The target is a VOC domain-containing protein from Sphingomonas, or possibly one domain of it.

Target sequence: MAVQLSKPQIDVGMIATDIEHALRFYRDLLGFVEVGEVDLPGICHIRRLQCGETIFRIVVPAAVPDQRAHTGAYDAETGLRYLTLTVTNLAEIVASAQAAGYPVPFPPKELRPGVMSAQIADGQGVTVELMQIEPQP

Starting minibinder sequence: SFEEGFKALTPDDQDEFQISNMTLQMLKNGLVKDPERQRKLMEALKAVLKDLIKKIAGNKIMVKAAKEMLKQLEKLMPEFYKSQQ

Computed backbone of the complex, before any changes:
């Protein structure tokens, strides 16, 4: 039995310990739009961001986790380690990330004619793959 | 209906309601193992639910649902209430 979606997208939740670091990357650098905030004292703090149709929630638990996500290569540890954004301004995003001091594990490279790829990292365990695909005639 | 009541909440209040319910279910099903963490979480959830009920007072359906969650939480806390007296 397969899921039958009533919304045509996956929403994402990220557990963080440093809300300002996460916002600098996802809101300020990547331009995800802040659409809500919930504070539940003693439980968690949530910043709700939107990227296209996807809701991306940054959740800071009141009980600070002892373990931290691996910040190295996306394939050095199992689990959900990366997101993909297909964009029209890949080179500008990478330049901004690099200027802001974020890792760029894979600098912009043409994988095949009309397809650019890059990888940046949020410094908190997530790799963001950027793809730019030119329309084909 | 419940769905109509829920949809009438702001998105922030929807998130608050859903997280409160998830937290209650974790407590009910023994998923919070550490007694001190369990106690702190029960106290926090009680305060959150009381505040939520005030914030959504114009939504009778959702107030009823939030009050039911508070009742269930208080049934989990009988020894906690005794120790607080």

All the structures and effects on binding described here come from a predictive model, and none from a laboratory experiment.

What happens when the binder takes the mutation D12Y? D12, in helix 2, hydrogen-bonds to the backbone of the target's E37, rests against its V38 and forms a salt bridge with its R48. Computed binding goes down, and the starting design remains the parent sequence. The mutant has no reliable placement on the target. A likely reason is that tyrosine lacks the compact, negatively charged group that serves both arginine and backbone.

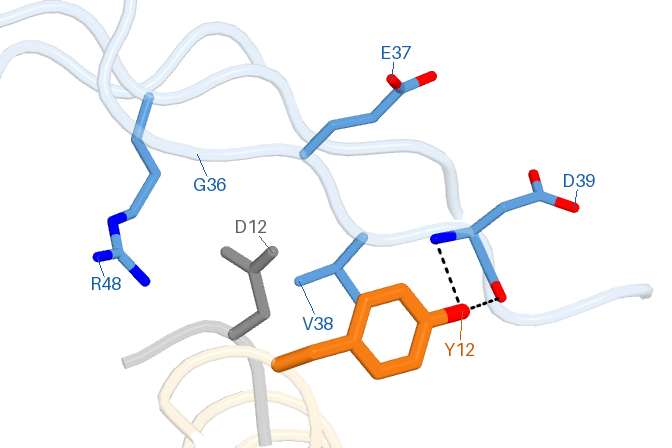
D12Y near the target's E37, V38 and R48, with the old side chain in gray, the new one in orange and target residues in blue. Only one of the repeated predictions is pictured each time, with dashes for its possible hydrogen bonds; the text counts only contacts that most of the models share.

What does R37V do? The binder's R37, in helix 3, only grazes the target's A63. Computed binding holds about level, and the mutation is not kept. Valine makes no consistent contact with the target, which suggests that the arginine contributes little.

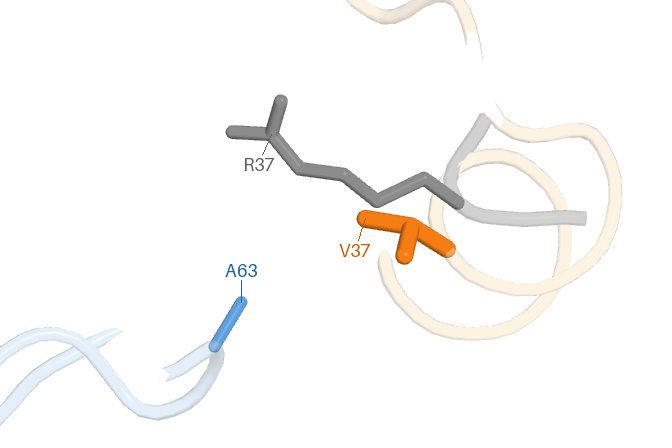
R37V beside the target's A63.

How does the binder respond to L45I? Its L45, also in helix 3, lies against I43 of the target. Computed binding goes down, so leucine stays. The model cannot place this mutant with confidence. Isoleucine is the same size as leucine but branches nearer the backbone, so side-chain shape may matter here as well as hydrophobicity.

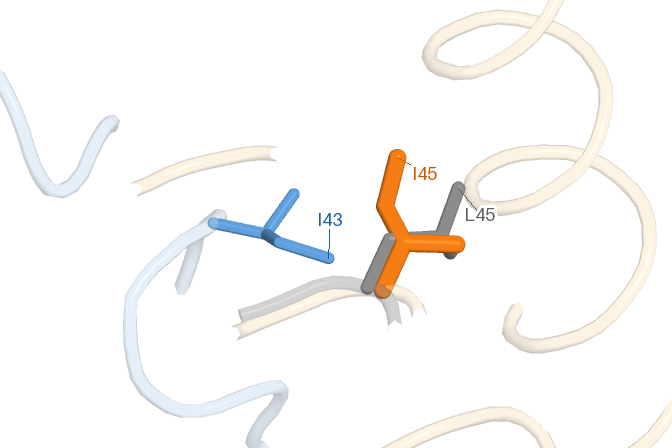
L45I with the target's I43.

What is the effect of V48W? The binder's V48 sits against the target's L40 and I43. With tryptophan in its place, computed binding falls, and the mutation is dropped. No dependable bound arrangement emerges, perhaps because the large double ring cannot fit the space that valine fills.

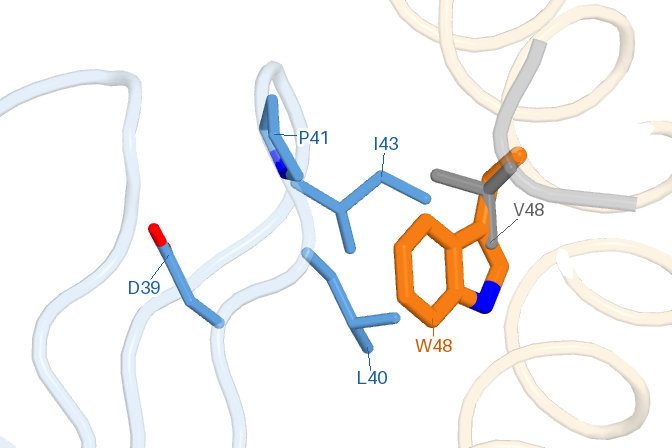
V48W with the target's D39, L40, P41 and I43.

How does L41F fare? L41, in the binder's helix 3, brushes the target's G42 and I43. Computed binding is essentially unchanged, and the parent sequence stands. Phenylalanine just reaches G42, while the binder's V48 loses its contact with the target's I43. The ring seems to be tolerated without finding useful new packing.

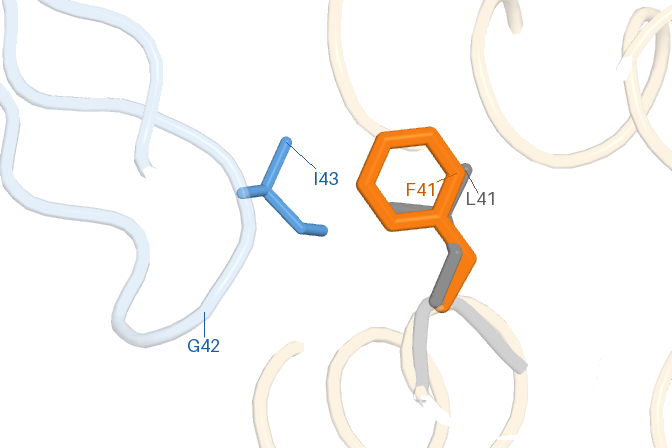
L41F next to the target's G42 and I43.

What comes of L45Y? The binder's leucine here packs against the target's I43. Computed binding goes down, and the mutant is set aside. Its position on the target is uncertain. Since both isoleucine and the larger, more polar tyrosine do worse, this spot appears to suit leucine's particular shape.

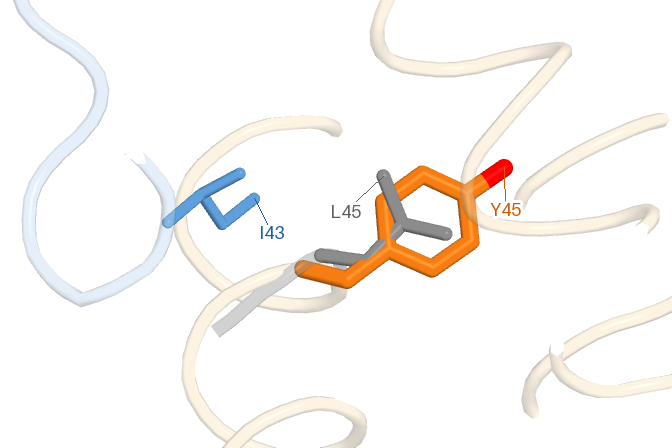
L45Y with the target's I43.

What if A44W+L45M+V48L are made together? In the binder's helix 3, A44 meets the target's G42, L45 meets its I43, and V48 meets its L40 and I43. Computed binding drops sharply, and none of these mutations is kept. The model finds no convincing way to dock the mutant. Added bulk may crowd the target's loop around G42, though the blame cannot be pinned on any one mutation.

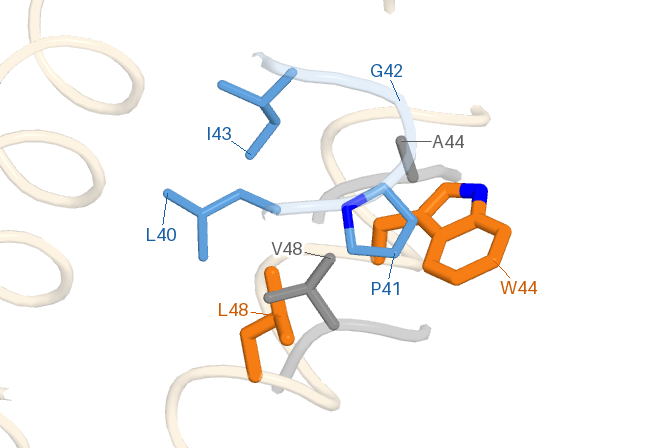
A44W and V48L by the target's L40, P41, G42 and I43.

What does E16F bring? The binder's E16, in helix 2, leans on the target's L40. Computed binding goes up, and this mutant becomes the parent sequence. F16 keeps the contact with L40 and also packs against the target's V38. An aromatic ring probably covers these nonpolar strand residues better than glutamate, whose charge is costly to bury.

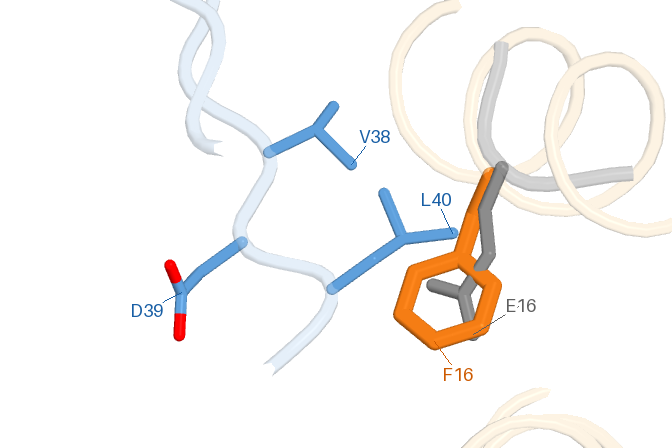
E16F with the target's V38, D39 and L40.

How does the combination D15F+S20L+A44F perform? The binder's D15 forms salt bridges with the target's R48 and R57, its S20 skims the target's L40, and its A44 rests on the target's G42. Computed binding goes far down, leaving the parent sequence as it is. No trustworthy complex is predicted. Removing the arginines' charged partner is a plausible cause, as is crowding at G42, but this mutant cannot separate them.

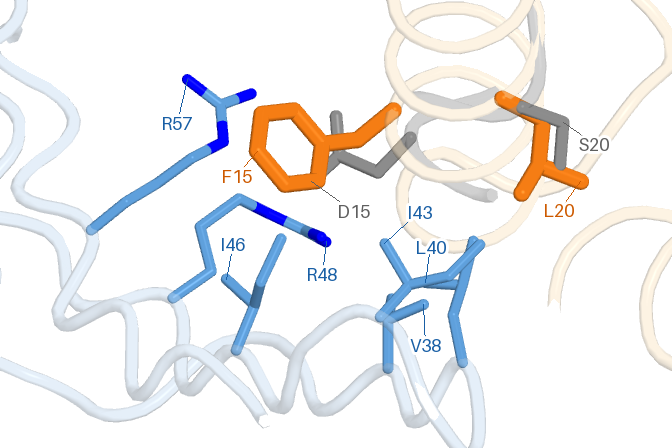
D15F and S20L, laid onto the parent sequence's pose, near the target's L40, R48 and R57.

Where does F16M+I19L+R37F lead? The binder's F16 covers the target's V38 and L40, I19 touches its L40 and I46, and R37 grazes its A63. The result is a fall in computed binding, and the set is discarded. M16 holds L40 but loses V38, L19 keeps the contacts of isoleucine, and F37 settles against A63. The lost packing on V38 is the likeliest explanation, although it is not tested separately.

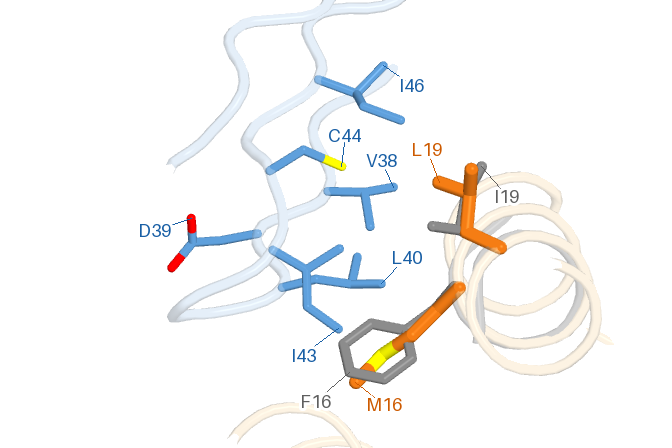
I19L and F16M with the target's V38, L40 and I46.

What about R37W? The binder's arginine makes only glancing contact with the target's A63. Computed binding stays much the same, and the mutation is not adopted. Tryptophan does pack against A63, but covering this small side chain at the edge of the site apparently adds little.

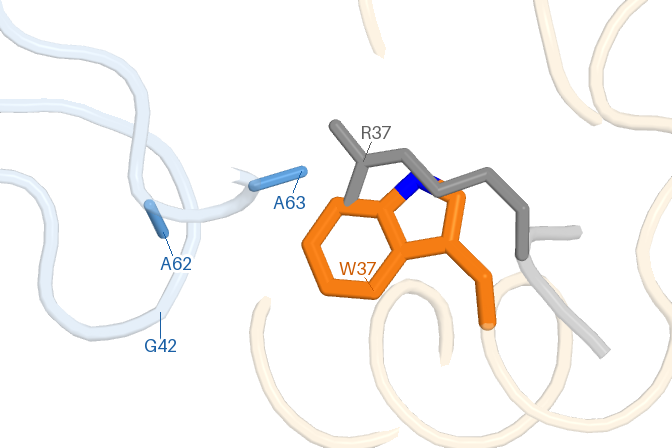
R37W near the target's G42, A62 and A63.

What follows from I19F? I19, in the binder's helix 2, contacts the target's L40 and I46. Computed binding rises, and I19F joins E16F in the parent sequence. The ring gives up L40, keeps I46 and reaches the target's R57 and V59. Elsewhere, the binder's L41 now packs on the target's I43, while its D12 loses a contact with the target's G36. Phenylalanine's longer, flatter side chain probably spans this strand surface better, and arginine can offer it a surface to lie against.

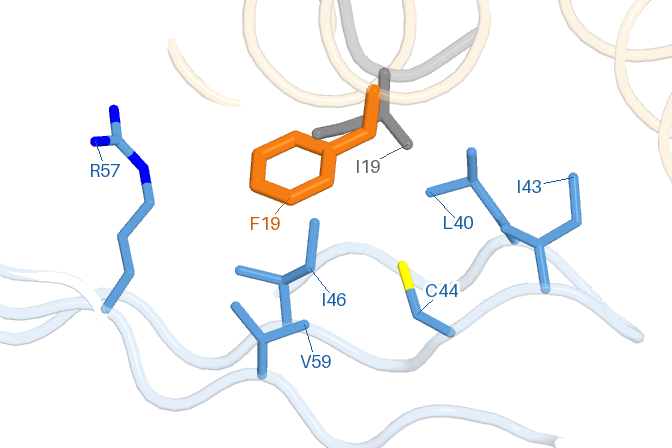
I19F among the target's L40, I46, R57 and V59.

What is the result of D12R+D15E+F16L? The binder's D12 engages the target's E37 backbone, V38 and R48, its D15 pairs with the target's R48 and R57, and its F16 lies on the target's V38 and L40. Computed binding goes down steeply, and the parent sequence is retained. The binding arrangement is left uncertain. A positive charge at position 12 may repel the target's R48, though the longer acid and the missing ring could also contribute.

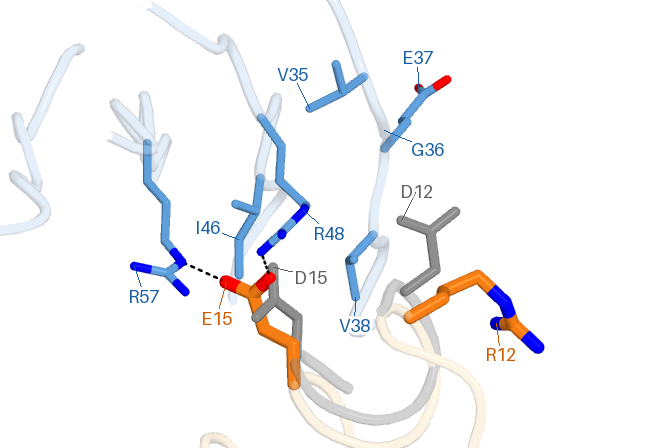
D15E and D12R with the target's E37, V38, R48 and R57.

How does P11E affect the binder? Its P11, in helix 2, is only just in contact with the target's R48. Computed binding hardly moves, so proline stays. E11 does form a salt bridge with R48. That arginine already pairs with the binder's D12 and D15, so another acidic partner may have little to add.

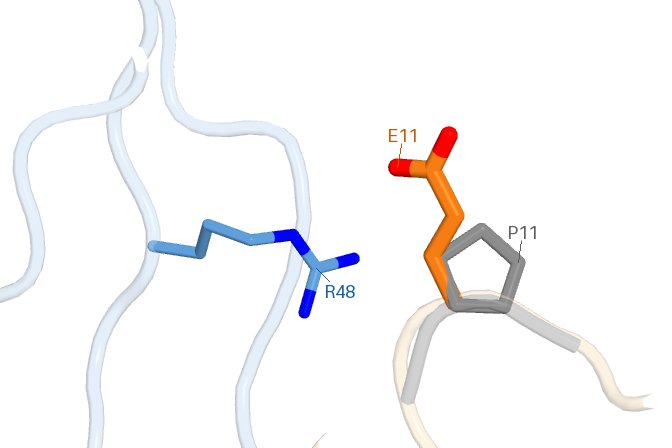
P11E beside the target's R48.

What do S20D+T23E+L41M do together? The binder's S20 and T23 lightly touch the target's L40 and I43, respectively, and its L41 packs against that same I43. There is a large drop in computed binding, and the mutations are left behind. The model does not settle on a credible complex. Placing acids beside a hydrophobic patch may be costly, but their effect cannot be told apart from that of the methionine.

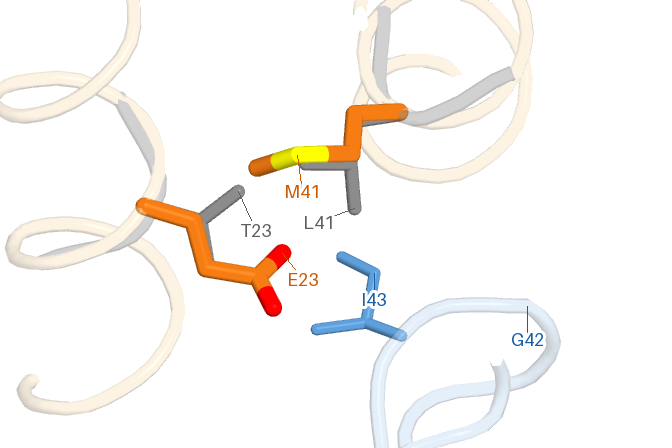
L41M and T23E, laid onto the parent sequence's pose, by the target's G42 and I43.

How does F19M+T23M+A44Q turn out? The binder's F19 lies against the target's I46, R57 and V59, T23 brushes its I43, and A44 sits on its G42. Computed binding goes down a long way, and the parent sequence carries on unchanged. The mutant cannot be placed reliably. Loss of the ring at position 19 could be responsible, as could a longer side chain facing the target's G42.

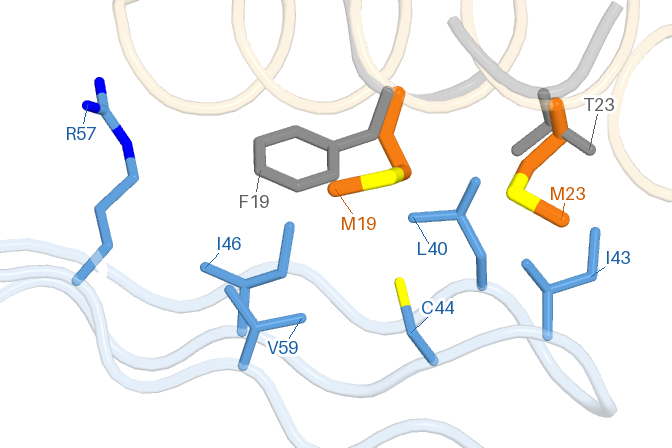
F19M and T23M with the target's I43, I46, R57 and V59.

What happens with D12K+D15Y+F16L? In the binder, D12 contacts the target's E37, V38 and R48, D15 bridges to its R48 and R57, and F16 covers its V38 and L40. Computed binding falls heavily, and the set is rejected. The predicted docking is unreliable. With both aspartates gone and a lysine added, the binder probably no longer complements the target's arginines, and leucine may cover less than phenylalanine does.

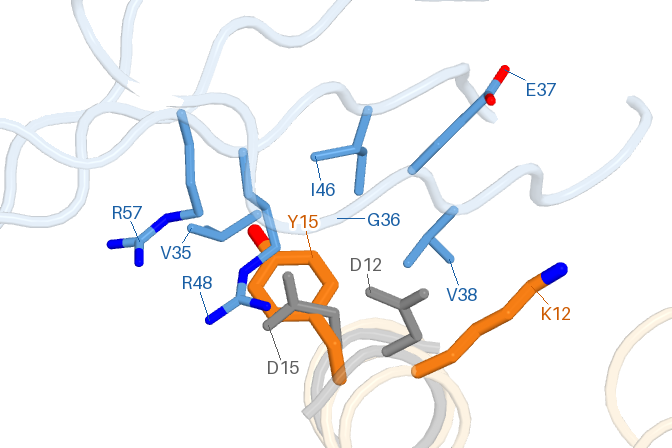
D15Y and D12K near the target's E37, V38, R48 and R57.

What does R37K+Q38E+K75A change? The binder's R37 grazes the target's A63, while its Q38 in helix 3 and K75 in helix 4 make no consistent target contact. Computed binding goes up, and all three mutations enter the parent sequence. K37 lightly touches the target's D66, and the binder's E38 and A75 still have no regular partner on the target. These contacts do not explain the gain, and no single mutation can be credited.

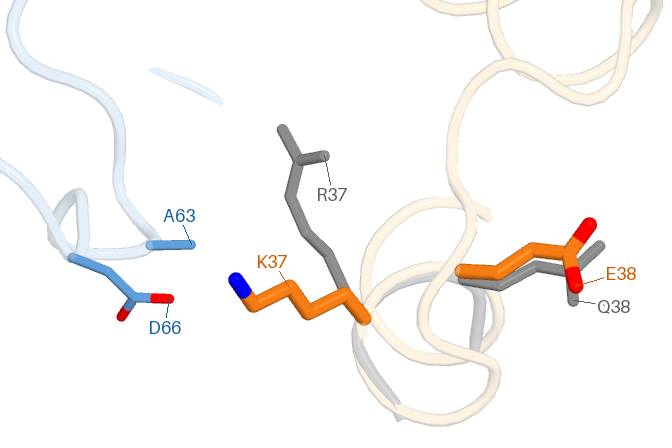
R37K and Q38E with the target's A63 and D66.

What is the effect of D12T? The binder's D12 hydrogen-bonds to the target's E37 backbone, packs on its V38 and pairs with its R48. Computed binding goes down, so aspartate stays. Threonine packs against the target's G36 and V38 but makes neither the hydrogen bond nor the salt bridge, and the binder's L41 loses its packing on the target's I43. As with the other replacements here, losing the carboxylate is the probable cause.

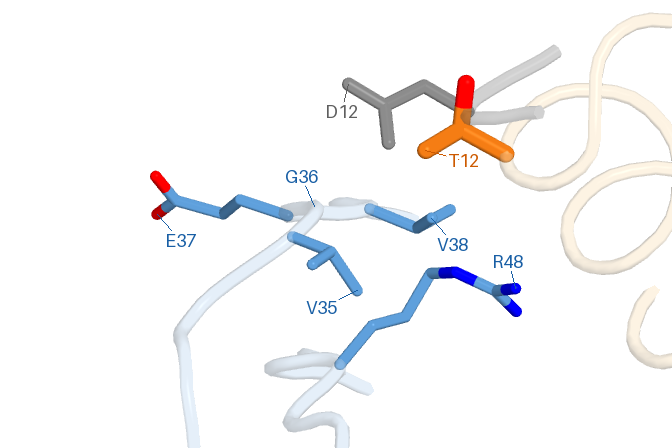
D12T with the target's G36, E37, V38 and R48.

Which design comes out best overall? It carries E16F+I19F+R37K+Q38E+K75A. Its computed binding is far above that of the starting design, and its interface is predicted with confidence.

Final sequence: SFEEGFKALTPDDQDFFQFSNMTLQMLKNGLVKDPEKERKLMEALKAVLKDLIKKIAGNKIMVKAAKEMLKQLEALMPEFYKSQQ

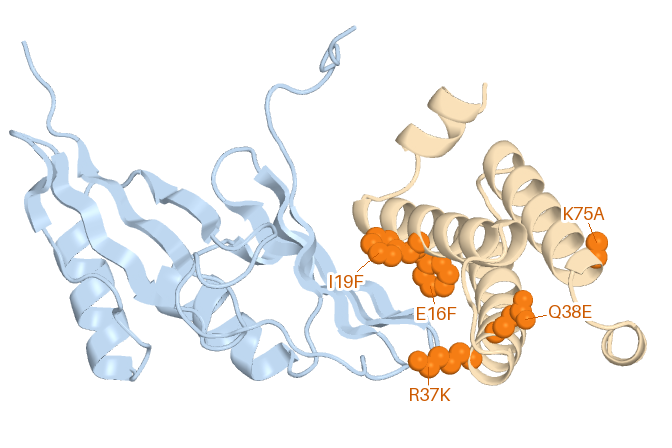
The whole final complex, with the target in pale blue, the binder in pale orange and the side chains that differ from the start as orange spheres.

What, then, does this target want from a binder? The predictions favor acidic and aromatic side chains together on helix 2. The binder's D12 ties the target's E37 backbone to a salt bridge with its R48, and every replacement tried lowers computed binding. The binder's D15 pairs with the target's R48 and R57 and looks worth keeping, although it is only ever changed alongside other residues. Phenylalanine is favored at binder position 16, over the target's V38 and L40, and at position 19, against its I46, R57 and V59.

On helix 3, the predictions favor modest aliphatic side chains: the binder's L41 and L45 on the target's I43, A44 on its G42, and V48 on its L40 and I43. They argue against reshaping L45 or putting a large ring at binder position 48. Less certainly, since the evidence comes from combined mutations, they also argue against enlarging A44, adding acids at binder positions 20 and 23, or placing a positive charge opposite the target's arginines. Extra contacts at the margins, such as those made by the binder's E11 or W37, bring no clear predicted gain.